The target was a DUF1285 domain-containing protein from Myxococcota, with the sequence: MSRDQSSAPDDATPAITPEMIERFRQTGIRLDRQGRFWHEGGEIQHQGLRRALLRWLDRRDEDGRIILRLDDTRYAYIDVEDAPLLVLSVRWDGDRAWLRLNDDSEEELAYGSLSIGEDDAVYCRARGGRLSARLTTPAYYTLTERIRPAGEAERTGDQGDAAEGFVLDAAGRSFAIAVHESADSCSPSAD

The starting design, a minibinder of 64 residues, had the sequence: NKLEKAEKKARKILSKLFDKIDKGYIPYDDEESDEELFDLLMKSRSKVWKKVEKELEKDDDDDD

This is the structural model for those sequences.
């Protein structure tokens, strides 16, 4: 009887703590800077599995953590060393830049999201801004065709920031390229 | 300590799953299989979870 019978268990779950639950969400899967997935020191080589892992990558809105998500209730943790996505190449179509990502998708560069972090690594936001993507060297090289130092117009008409910077000319506009420390790449001892 | 052993076992179960997929014992190559594959990932953790619950309820076990 007693619908509040749960009041009797004195320790039904003392060993199942929130910390244990969080530890079991850890998969031991690591995503490295070159877009390779590893589990327990072995690289996951099956391409279909790799593509599934890339599809499941998402950002948890509450804290920005990168997770493997199937849906709102089924998710697991992954250790991401740098950015979850890579931009493998860039293609100019007129003055618009199109990205090819390592999940086999294409999308237009979010021009205002372009930034340069430590080690001269270049990043942007992909998947509607949900995920960071790092540009590979070939991809970045293609973008540099339209990257220039801040020009005379920017220098002459403005003195809000004497800091010289770089500008990407695209889509009929000019976008300042942020020079910031990336979230994790700015840790000096992490190199 | 029992938690560390359970976590290690869960990771070994995942490694075996990935090895079987890599060797072709479990075919996977399209998005329609995503739910089944993700459920396999979650089942390996659920199996470890159930073993941990069993060990904690016994309290005096013969480490199996």
């Amino acid at each position: 009887m007693s619908r509040d019978q749960s009041s009797a268990p004195d320790d039904a779950t003392p060993a199942i703590t929130p910390e244990m639950i969080e530890r079991f969400r850890q998969t031991g899967i690591r995503l490295d800077r070159q877009g390779r997935f590893w589990h327990e020191g072995g690289e996951i080589q099956h391409q279909g599995l790799r593509r599934a892992l890339l599809r499941w990558l998402d950002r948890r809105d509450e804290d920005g953590r990168i997770i493997l998500r199937l849906d709102d209730t089924r998710y697991a943790y992954i250790d991401v060393e740098d950015a979850p996505l890579l931009v493998l190449s860039v293609r100019w179509d007129g003055d618009r830049a199109w990205l090819r990502l390592n999940d086999d998708s294409e999308e237009e560069l979010a021009y205002g999201s372009l930034s340069i972090g430590e080690d001269d690594a270049v990043y942007c936001r992909a998947r509607g801004g949900r995920l960071s993507a790092r540009l590979t060297t070939p991809a970045y090289y293609t973008l540099t065709e339209r990257i220039r130092p801040a020009g005379e117009a920017e220098r002459t008409g403005d003195q809000g920031d004497a800091a010289e910077g770089f500008v990407l000319d695209a889509a009929g506009r000019s976008f300042a390229i942020a020079v910031h420390e990336s979230a994790d790449s700015c840790s000096p001892s992490a190199d | 300590n029992k938690l560390e052993k359970a976590e290690k076992k869960a990771r070994k179960i995942l490694s075996k799953l990935f090895d079987k997929i890599d060797k072709g014992y479990i075919p996977y190559d399209d998005e329609e299989s995503d739910e089944e594959l993700f459920d396999l990932l979650m089942k390996s953790r659920s199996k470890v979870w159930k073993k941990v619950e069993k060990e904690l309820e016994k309290d005096d076990d013969d480490d199996d």

The site on the target took in helical residues (including M20, R23, F24, L49, R55 and W56), strand residues (including L68, L70 and R74 to A76) and loops (including P14 to I16, Q26 to I29, H39, E40 and I44 to H46). Every structure and outcome described here was computed, and none was measured. At each step, mutations were applied to the working design, the best so far. This was initially the starting design, which could not be placed reliably on the target.

## Step 1: A6→Q

Binder A6, in the first helix, had no assignable contacts. Think of A6→Q as a predicted downgrade to binding. The longer, polar side chain did not settle the binder onto the target, and the mutation was dropped.

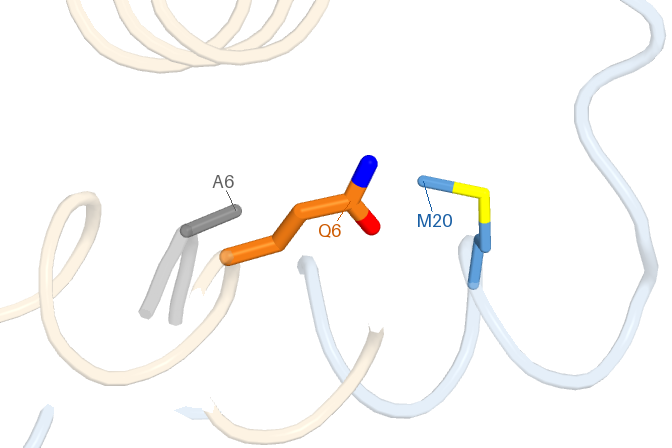
A6→Q near target M20, with the old side chain gray, the new one orange and target residues blue, as in all the close-ups. Each close-up shows one of several predicted models, with close polar atoms joined by dashes; only those that persist from model to model count as bonds in the text.

## Step 2: F38→Q/R45→Y

Binder F38 and R45 lay in the second helix, with no known partners. In the model, F38→Q/R45→Y disfavored binding to the target. The pair removed an aromatic ring at one position and a positive charge at the other, but the placement stayed uncertain and neither could be singled out. Both were discarded.

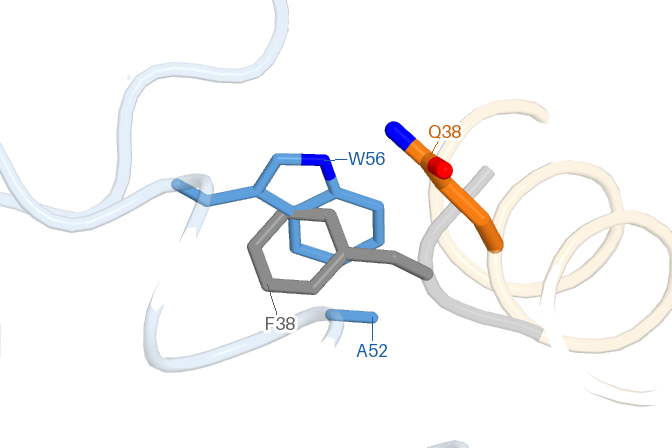
F38→Q with target A52 and W56.

## Step 3: D29→L

Binder D29 sat in the loop between the helices, its contacts undefined. With D29→L, the binder was expected to bind the target less avidly. Trading a carboxylate for a hydrophobic branch gave no dependable complex from which to read a cause, and D29 stayed.

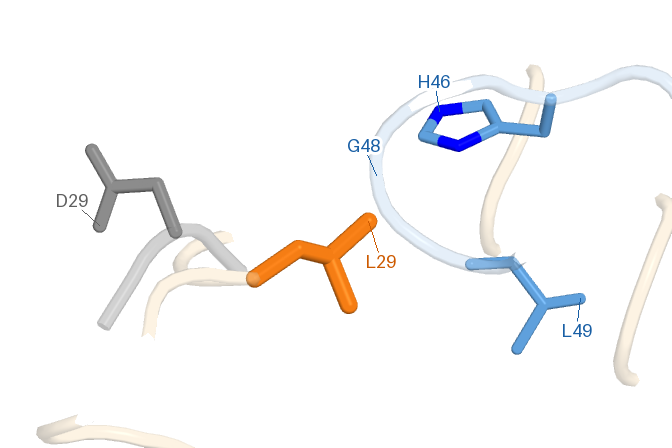
D29→L with target H46, G48 and L49.

## Step 4: S15→Q/D39→Y

Binder S15 belonged to the first helix and D39 to the second, and neither had an established partner. Our calculations indicated that S15→Q/D39→Y disfavored complex formation. Both side chains grew, but no trustworthy binding mode emerged to explain the loss. The pair was set aside.

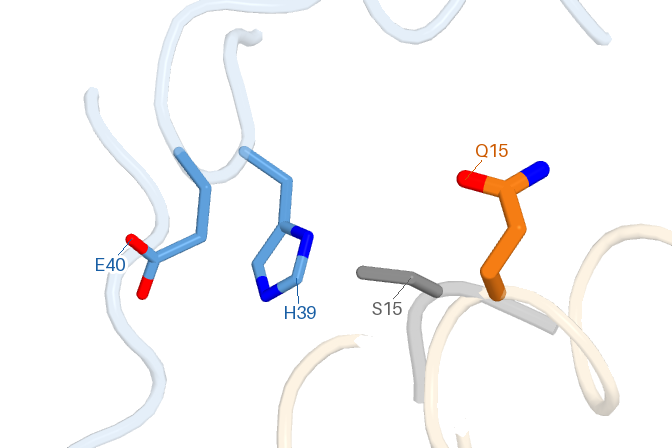
S15→Q with target H39 and E40.

## Step 5: D34→E/E35→Q

Binder D34 and E35 were acidic neighbors in the second helix, again without assigned contacts. Benchmarked against the working design, the D34→E/E35→Q variant ranked lower for predicted binding. Lengthening one acid and neutralizing the other left the binder's position unresolved, so both original residues remained.

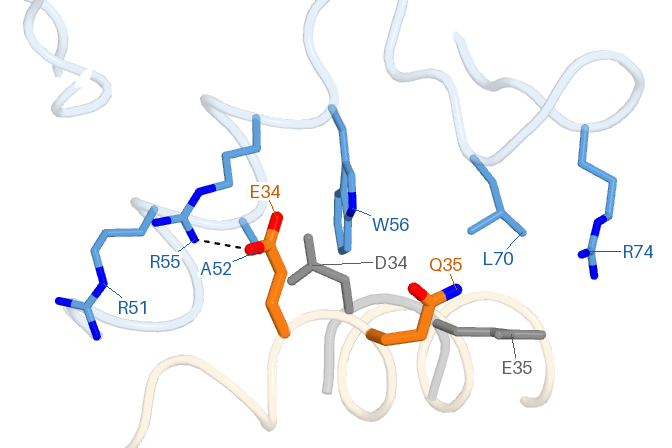
D34→E/E35→Q with target R51, A52, R55, W56, L70 and R74.

## Step 6: D30→Y/F38→Y

This step changed loop residue D30 and revisited F38, whose partners were still unknown. The D30→Y/F38→Y pair amounted to a computed downgrade to binding. Position 38 stayed aromatic and gained only a hydroxyl, but without a credible complex its effect could not be separated from that of the loop tyrosine. Neither was kept.

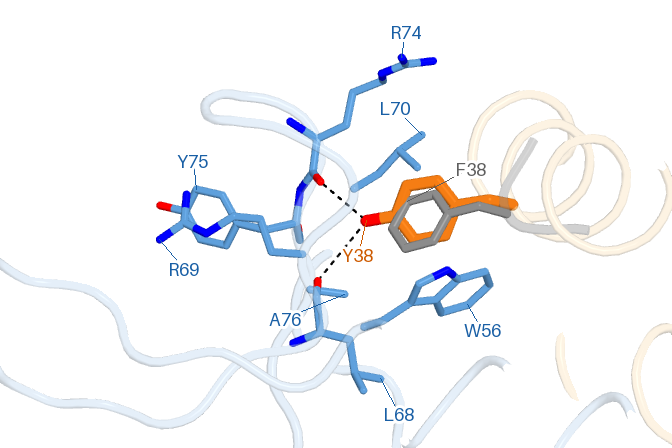
F38→Y with target W56, L68 to L70 and R74 to A76.

## Step 7: E35→P/D39→N

Binder E35 and D39, a turn apart in the second helix, had no defined contacts. Together, E35→P/D39→N were predicted to disfavor binding. Two negative charges were lost, and proline can disturb a helix because it lacks a backbone NH. Either might have mattered, but there was no reliable structure to consult. The pair was dropped.

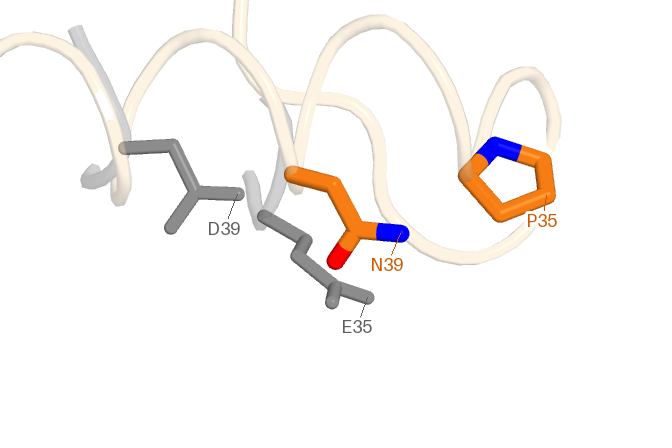
E35→P/D39→N, with no target residue close enough to be drawn.

## Step 8: D34→Y

Binder D34, still without a known partner, was now mutated alone. With D34→Y, the modelled binder held the target less avidly. The aromatic ring brought no well-defined docking and so no evident explanation. The starting sequence remained the working design.

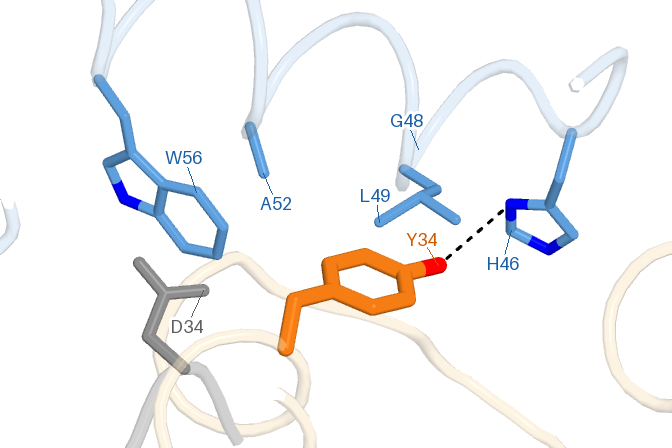
D34→Y with target H46, G48, L49, A52 and W56.

## Step 9: R11→N/S15→A

Binder R11 and S15 lay a turn apart on the first helix, with no contacts yet assigned. Our calculations indicated that R11→N/S15→A favored complex formation, and the variant became the working design.

The binder now had a credible position on the target. N11 grazed target T27, G28, H39 and E40, while A15 lightly brushed H39 and E40. Such faint contacts hardly explained the gain by themselves. Perhaps smaller side chains let the helix approach the target's loops more closely, and alanine also suits a helix better than serine does. The two mutations shared the credit.

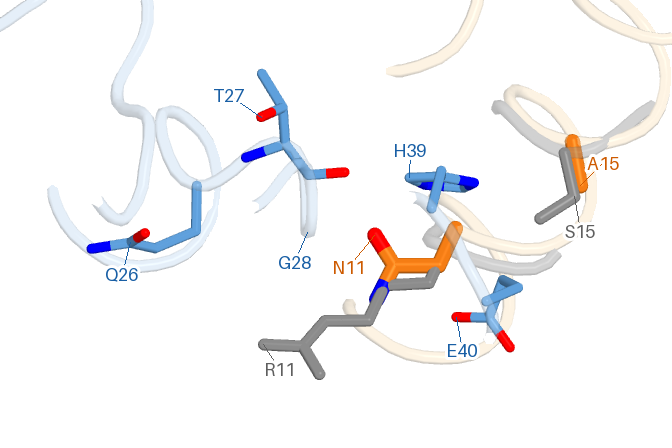
R11→N/S15→A with target Q26, T27, G28, H39 and E40.

## Step 10: L37→E/R45→K

Binder L37 rested against target W56. Binder R45 lay against target F24 and hydrogen-bonded to the backbone of F24 and Q26. Compared with the working design, the L37→E/R45→K variant ranked far lower for predicted binding and was rejected.

The binder could no longer be placed with confidence. Glutamate put a charge where leucine had covered an aromatic ring. Lysine kept the positive charge but lacked arginine's flat guanidinium group, which can donate hydrogen bonds in several directions. Either change could have undone the interface.

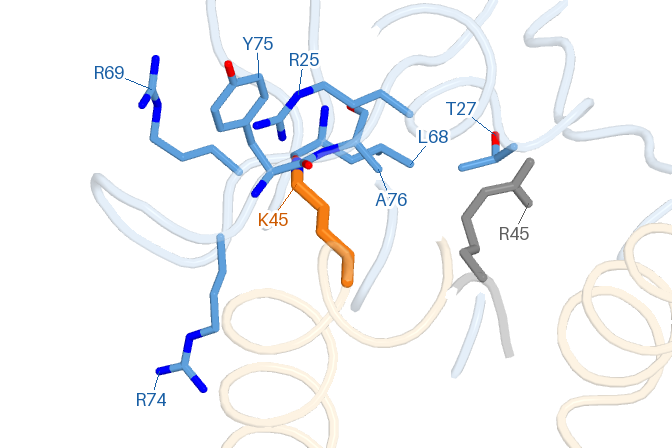
R45→K with target R25, T27, L68, R69 and R74 to A76.

## Step 11: F38→W

Binder F38 nestled among target W56, L68, L70, R74 and Y75. Think of F38→W as a predicted upgrade to binding, one that was carried forward.

W38 kept those partners and also reached target A76. The larger indole probably filled this mostly hydrophobic patch more completely. Glutamine and tyrosine, tried here earlier, offered less nonpolar surface, although both had come with a second mutation and in a binder with no settled position.

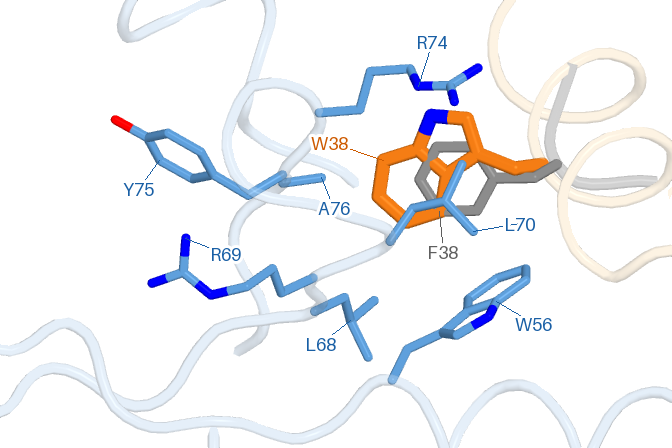
F38→W with target W56, L68 to L70 and R74 to A76.

## Step 12: L3→F

Near the start of the first helix, binder L3 leaned on target E19, M20 and R23. In the calculations, L3→F disfavored binding, so leucine stayed.

F3 still touched target M20 and R23 but lost E19. A rigid, flat ring may have matched this helical surface less well than branched leucine did. Extra hydrophobic bulk evidently had to suit the local shape.

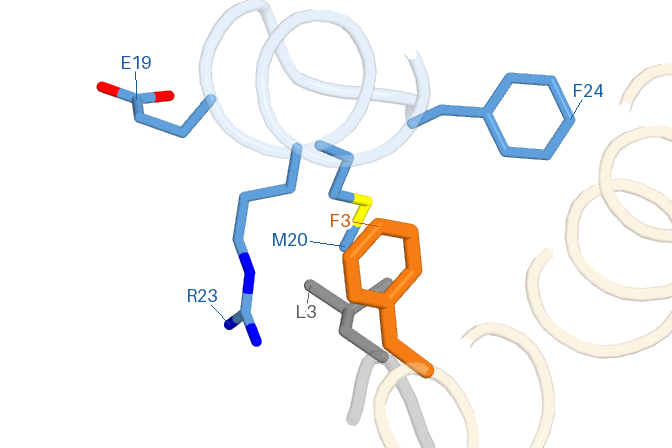
L3→F with target E19, M20, R23 and F24.

## Step 13: E7→R

Binder E7 formed a salt bridge with target R23. With E7→R, the binder was predicted to bind far less avidly, and the mutation was discarded.

The variant had no dependable placement. Reversing the charge removed the acid needed for the salt bridge and probably set two arginines against each other. Because the mutation came alone, the loss could be assigned to this position.

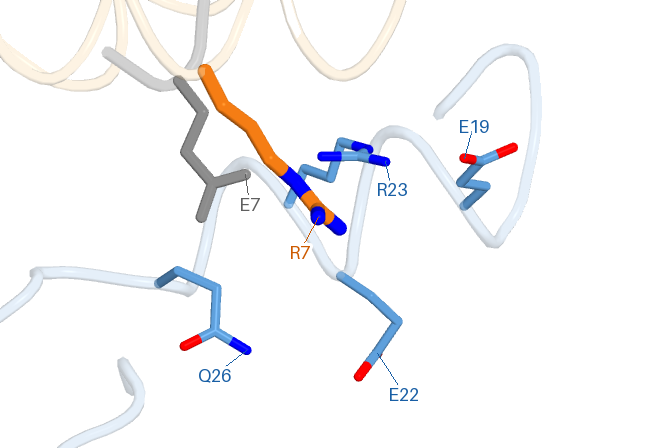
E7→R with target E19, E22, R23 and Q26.

## Step 14: L3→Q/D34→S

Binder L3 contacted target E19, M20 and R23. Binder D34 made a salt bridge with target R55, and both hydrogen-bonded to and lay against W56. Our calculations indicated that L3→Q/D34→S strongly disfavored complex formation, and neither mutation was kept.

Confidence in the binding mode was again lost. Glutamine was a more polar neighbor for target M20, and serine had no charge to pair with R55. Anchors on both helices may have weakened at once, though their shares of the loss were unknown.

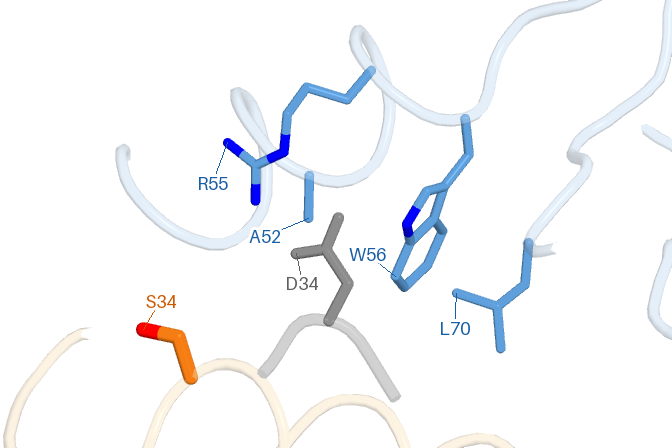
D34→S with target A52, R55, W56 and L70.

## Step 15: I21→Y/W49→F

Binder I21, in the first helix, touched target H46 and L49. Binder W49, in the second, touched target F24. Benchmarked against the working design, the I21→Y/W49→F variant ranked higher for predicted binding and replaced it.

Y21 kept the same partners, while the smaller F49 met target M20 and R23 as well as F24. Elsewhere, binder E7 gained packing against target R23. Binder N11 gained a hydrogen bond to the backbone of target Q26 and settled against T27, which binder L14 no longer touched. The smaller ring may have allowed a closer seating, and tyrosine may have covered H46 better, but neither mutation was tested alone.

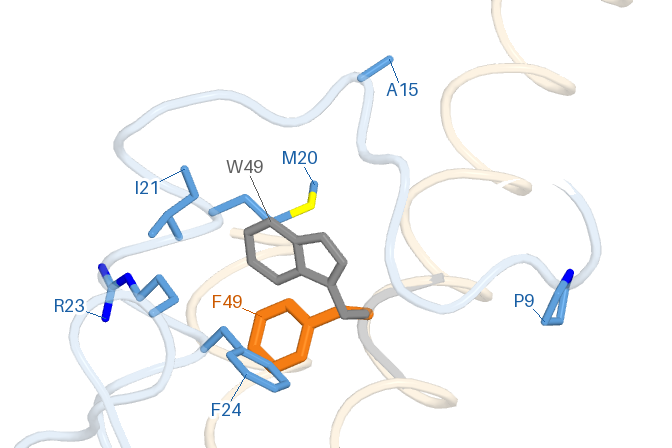
W49→F with target P9, A15, M20, I21, R23 and F24.

## Step 16: K12→R/D30→G

Neither binder K12, in the first helix, nor D30, in the loop, made lasting contact with the target. The K12→R/D30→G pair was a computed upgrade to binding, and both mutations entered the working design.

R12 and G30 made no lasting contact either. Binder M42 now met target F24, while binder L37 lost touch with target L49. Glycine might have eased the loop and let the helices adjust, but the contacts offered no clear explanation.

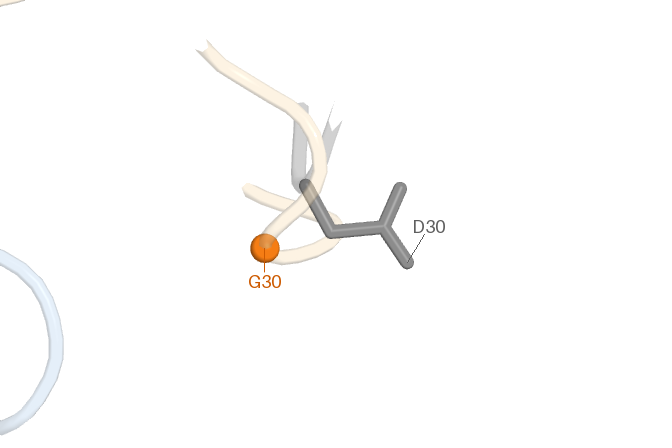
D30→G, with no target residue close enough to be drawn.

## Step 17: E7→R/Y21→V

Binder E7 lay against target R23 and Q26 and held its salt bridge to R23. Binder Y21 rested on target H46 and L49. In the model, E7→R/Y21→V strongly disfavored binding, and the pair was rejected.

R7 and V21 touched the same residues as their predecessors, but the salt bridge from position 7 was gone. Binder E4 paired with target R23 instead, while binder L3 lost R23 and binder M42 lost target F24. Given step 13, the charge reversal was the likely main cause, and the substitute bridge apparently did not compensate. Valine's smaller surface may have added to the loss.

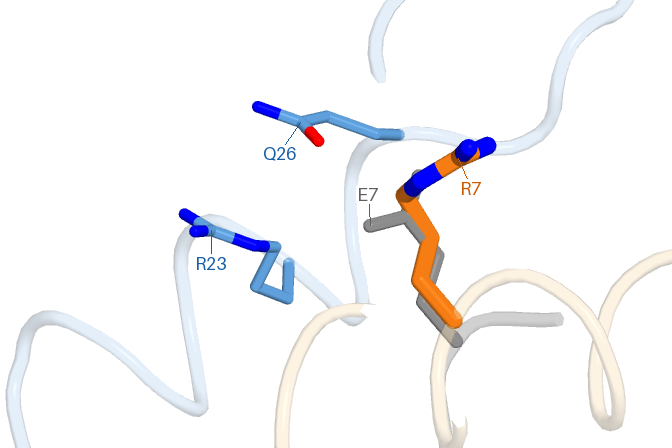
E7→R with target R23 and Q26.

## Step 18: L41→I

Binder L41, in the second helix, lay against target W56. With L41→I, the binder was expected to bind far less avidly, so leucine was retained.

I41 still touched W56, and binder R45 even gained a hydrogen bond to the backbone of target R23, so the contacts did not account for the drop. Isoleucine branches closer to the backbone than leucine does, which may have suited the helix or the fit against the indole less well.

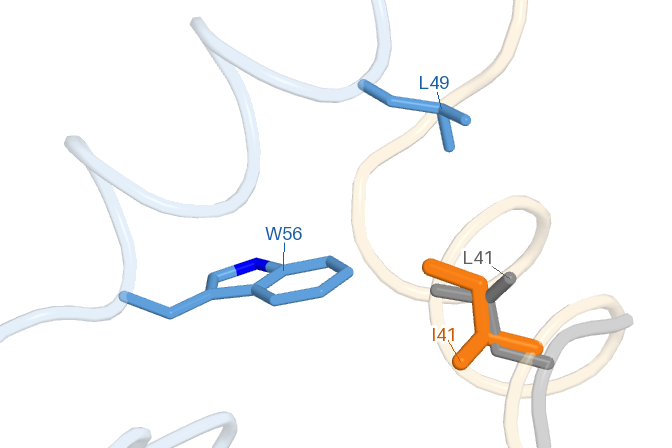
L41→I with target L49 and W56.

## The final design and its interface

The best design was that of step 16, carrying R11→N/K12→R/S15→A/I21→Y/D30→G/F38→W/W49→F. It ranked far above the start for predicted binding and had a confidently modelled interface.

Its sequence was: NKLEKAEKKANRILAKLFDKYDKGYIPYDGEESDEELWDLLMKSRSKVFKKVEKELEKDDDDDD

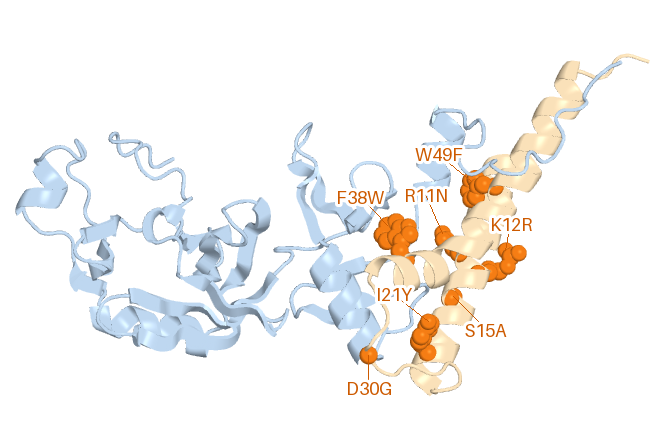
The whole final complex, with the target pale blue, the binder pale orange and side chains that differ from the start as orange spheres.

The predictions favored a binder that covered several hydrophobic patches with well-matched shapes. Around target W56, they preferred tryptophan to phenylalanine at binder position 38 and leucine to isoleucine at 41, with L37 alongside. At target M20 and R23, they preferred leucine to phenylalanine at binder position 3. Binder F49 on target M20, R23 and F24, and binder Y21 on target H46 and L49, were favored as a pair, as were the compact N11 and A15 facing the target's loops. Binder F18 and E53 also made broad contacts but were never varied.

Around these patches, the models placed acids opposite the target's arginines: binder E7 with R23, D34 with R55, and E35 and D39 with R74. The evidence was strongest for E7. Binder R45 and N11 hydrogen-bonded to the target's backbone around Q26.

The clearest changes to avoid, by these predictions, were a positive charge at binder position 7 and isoleucine at 41. Polar replacements for L3 or L37, and the loss of D34 or R45, also called for caution, although once a binding mode was defined these were tested only in pairs.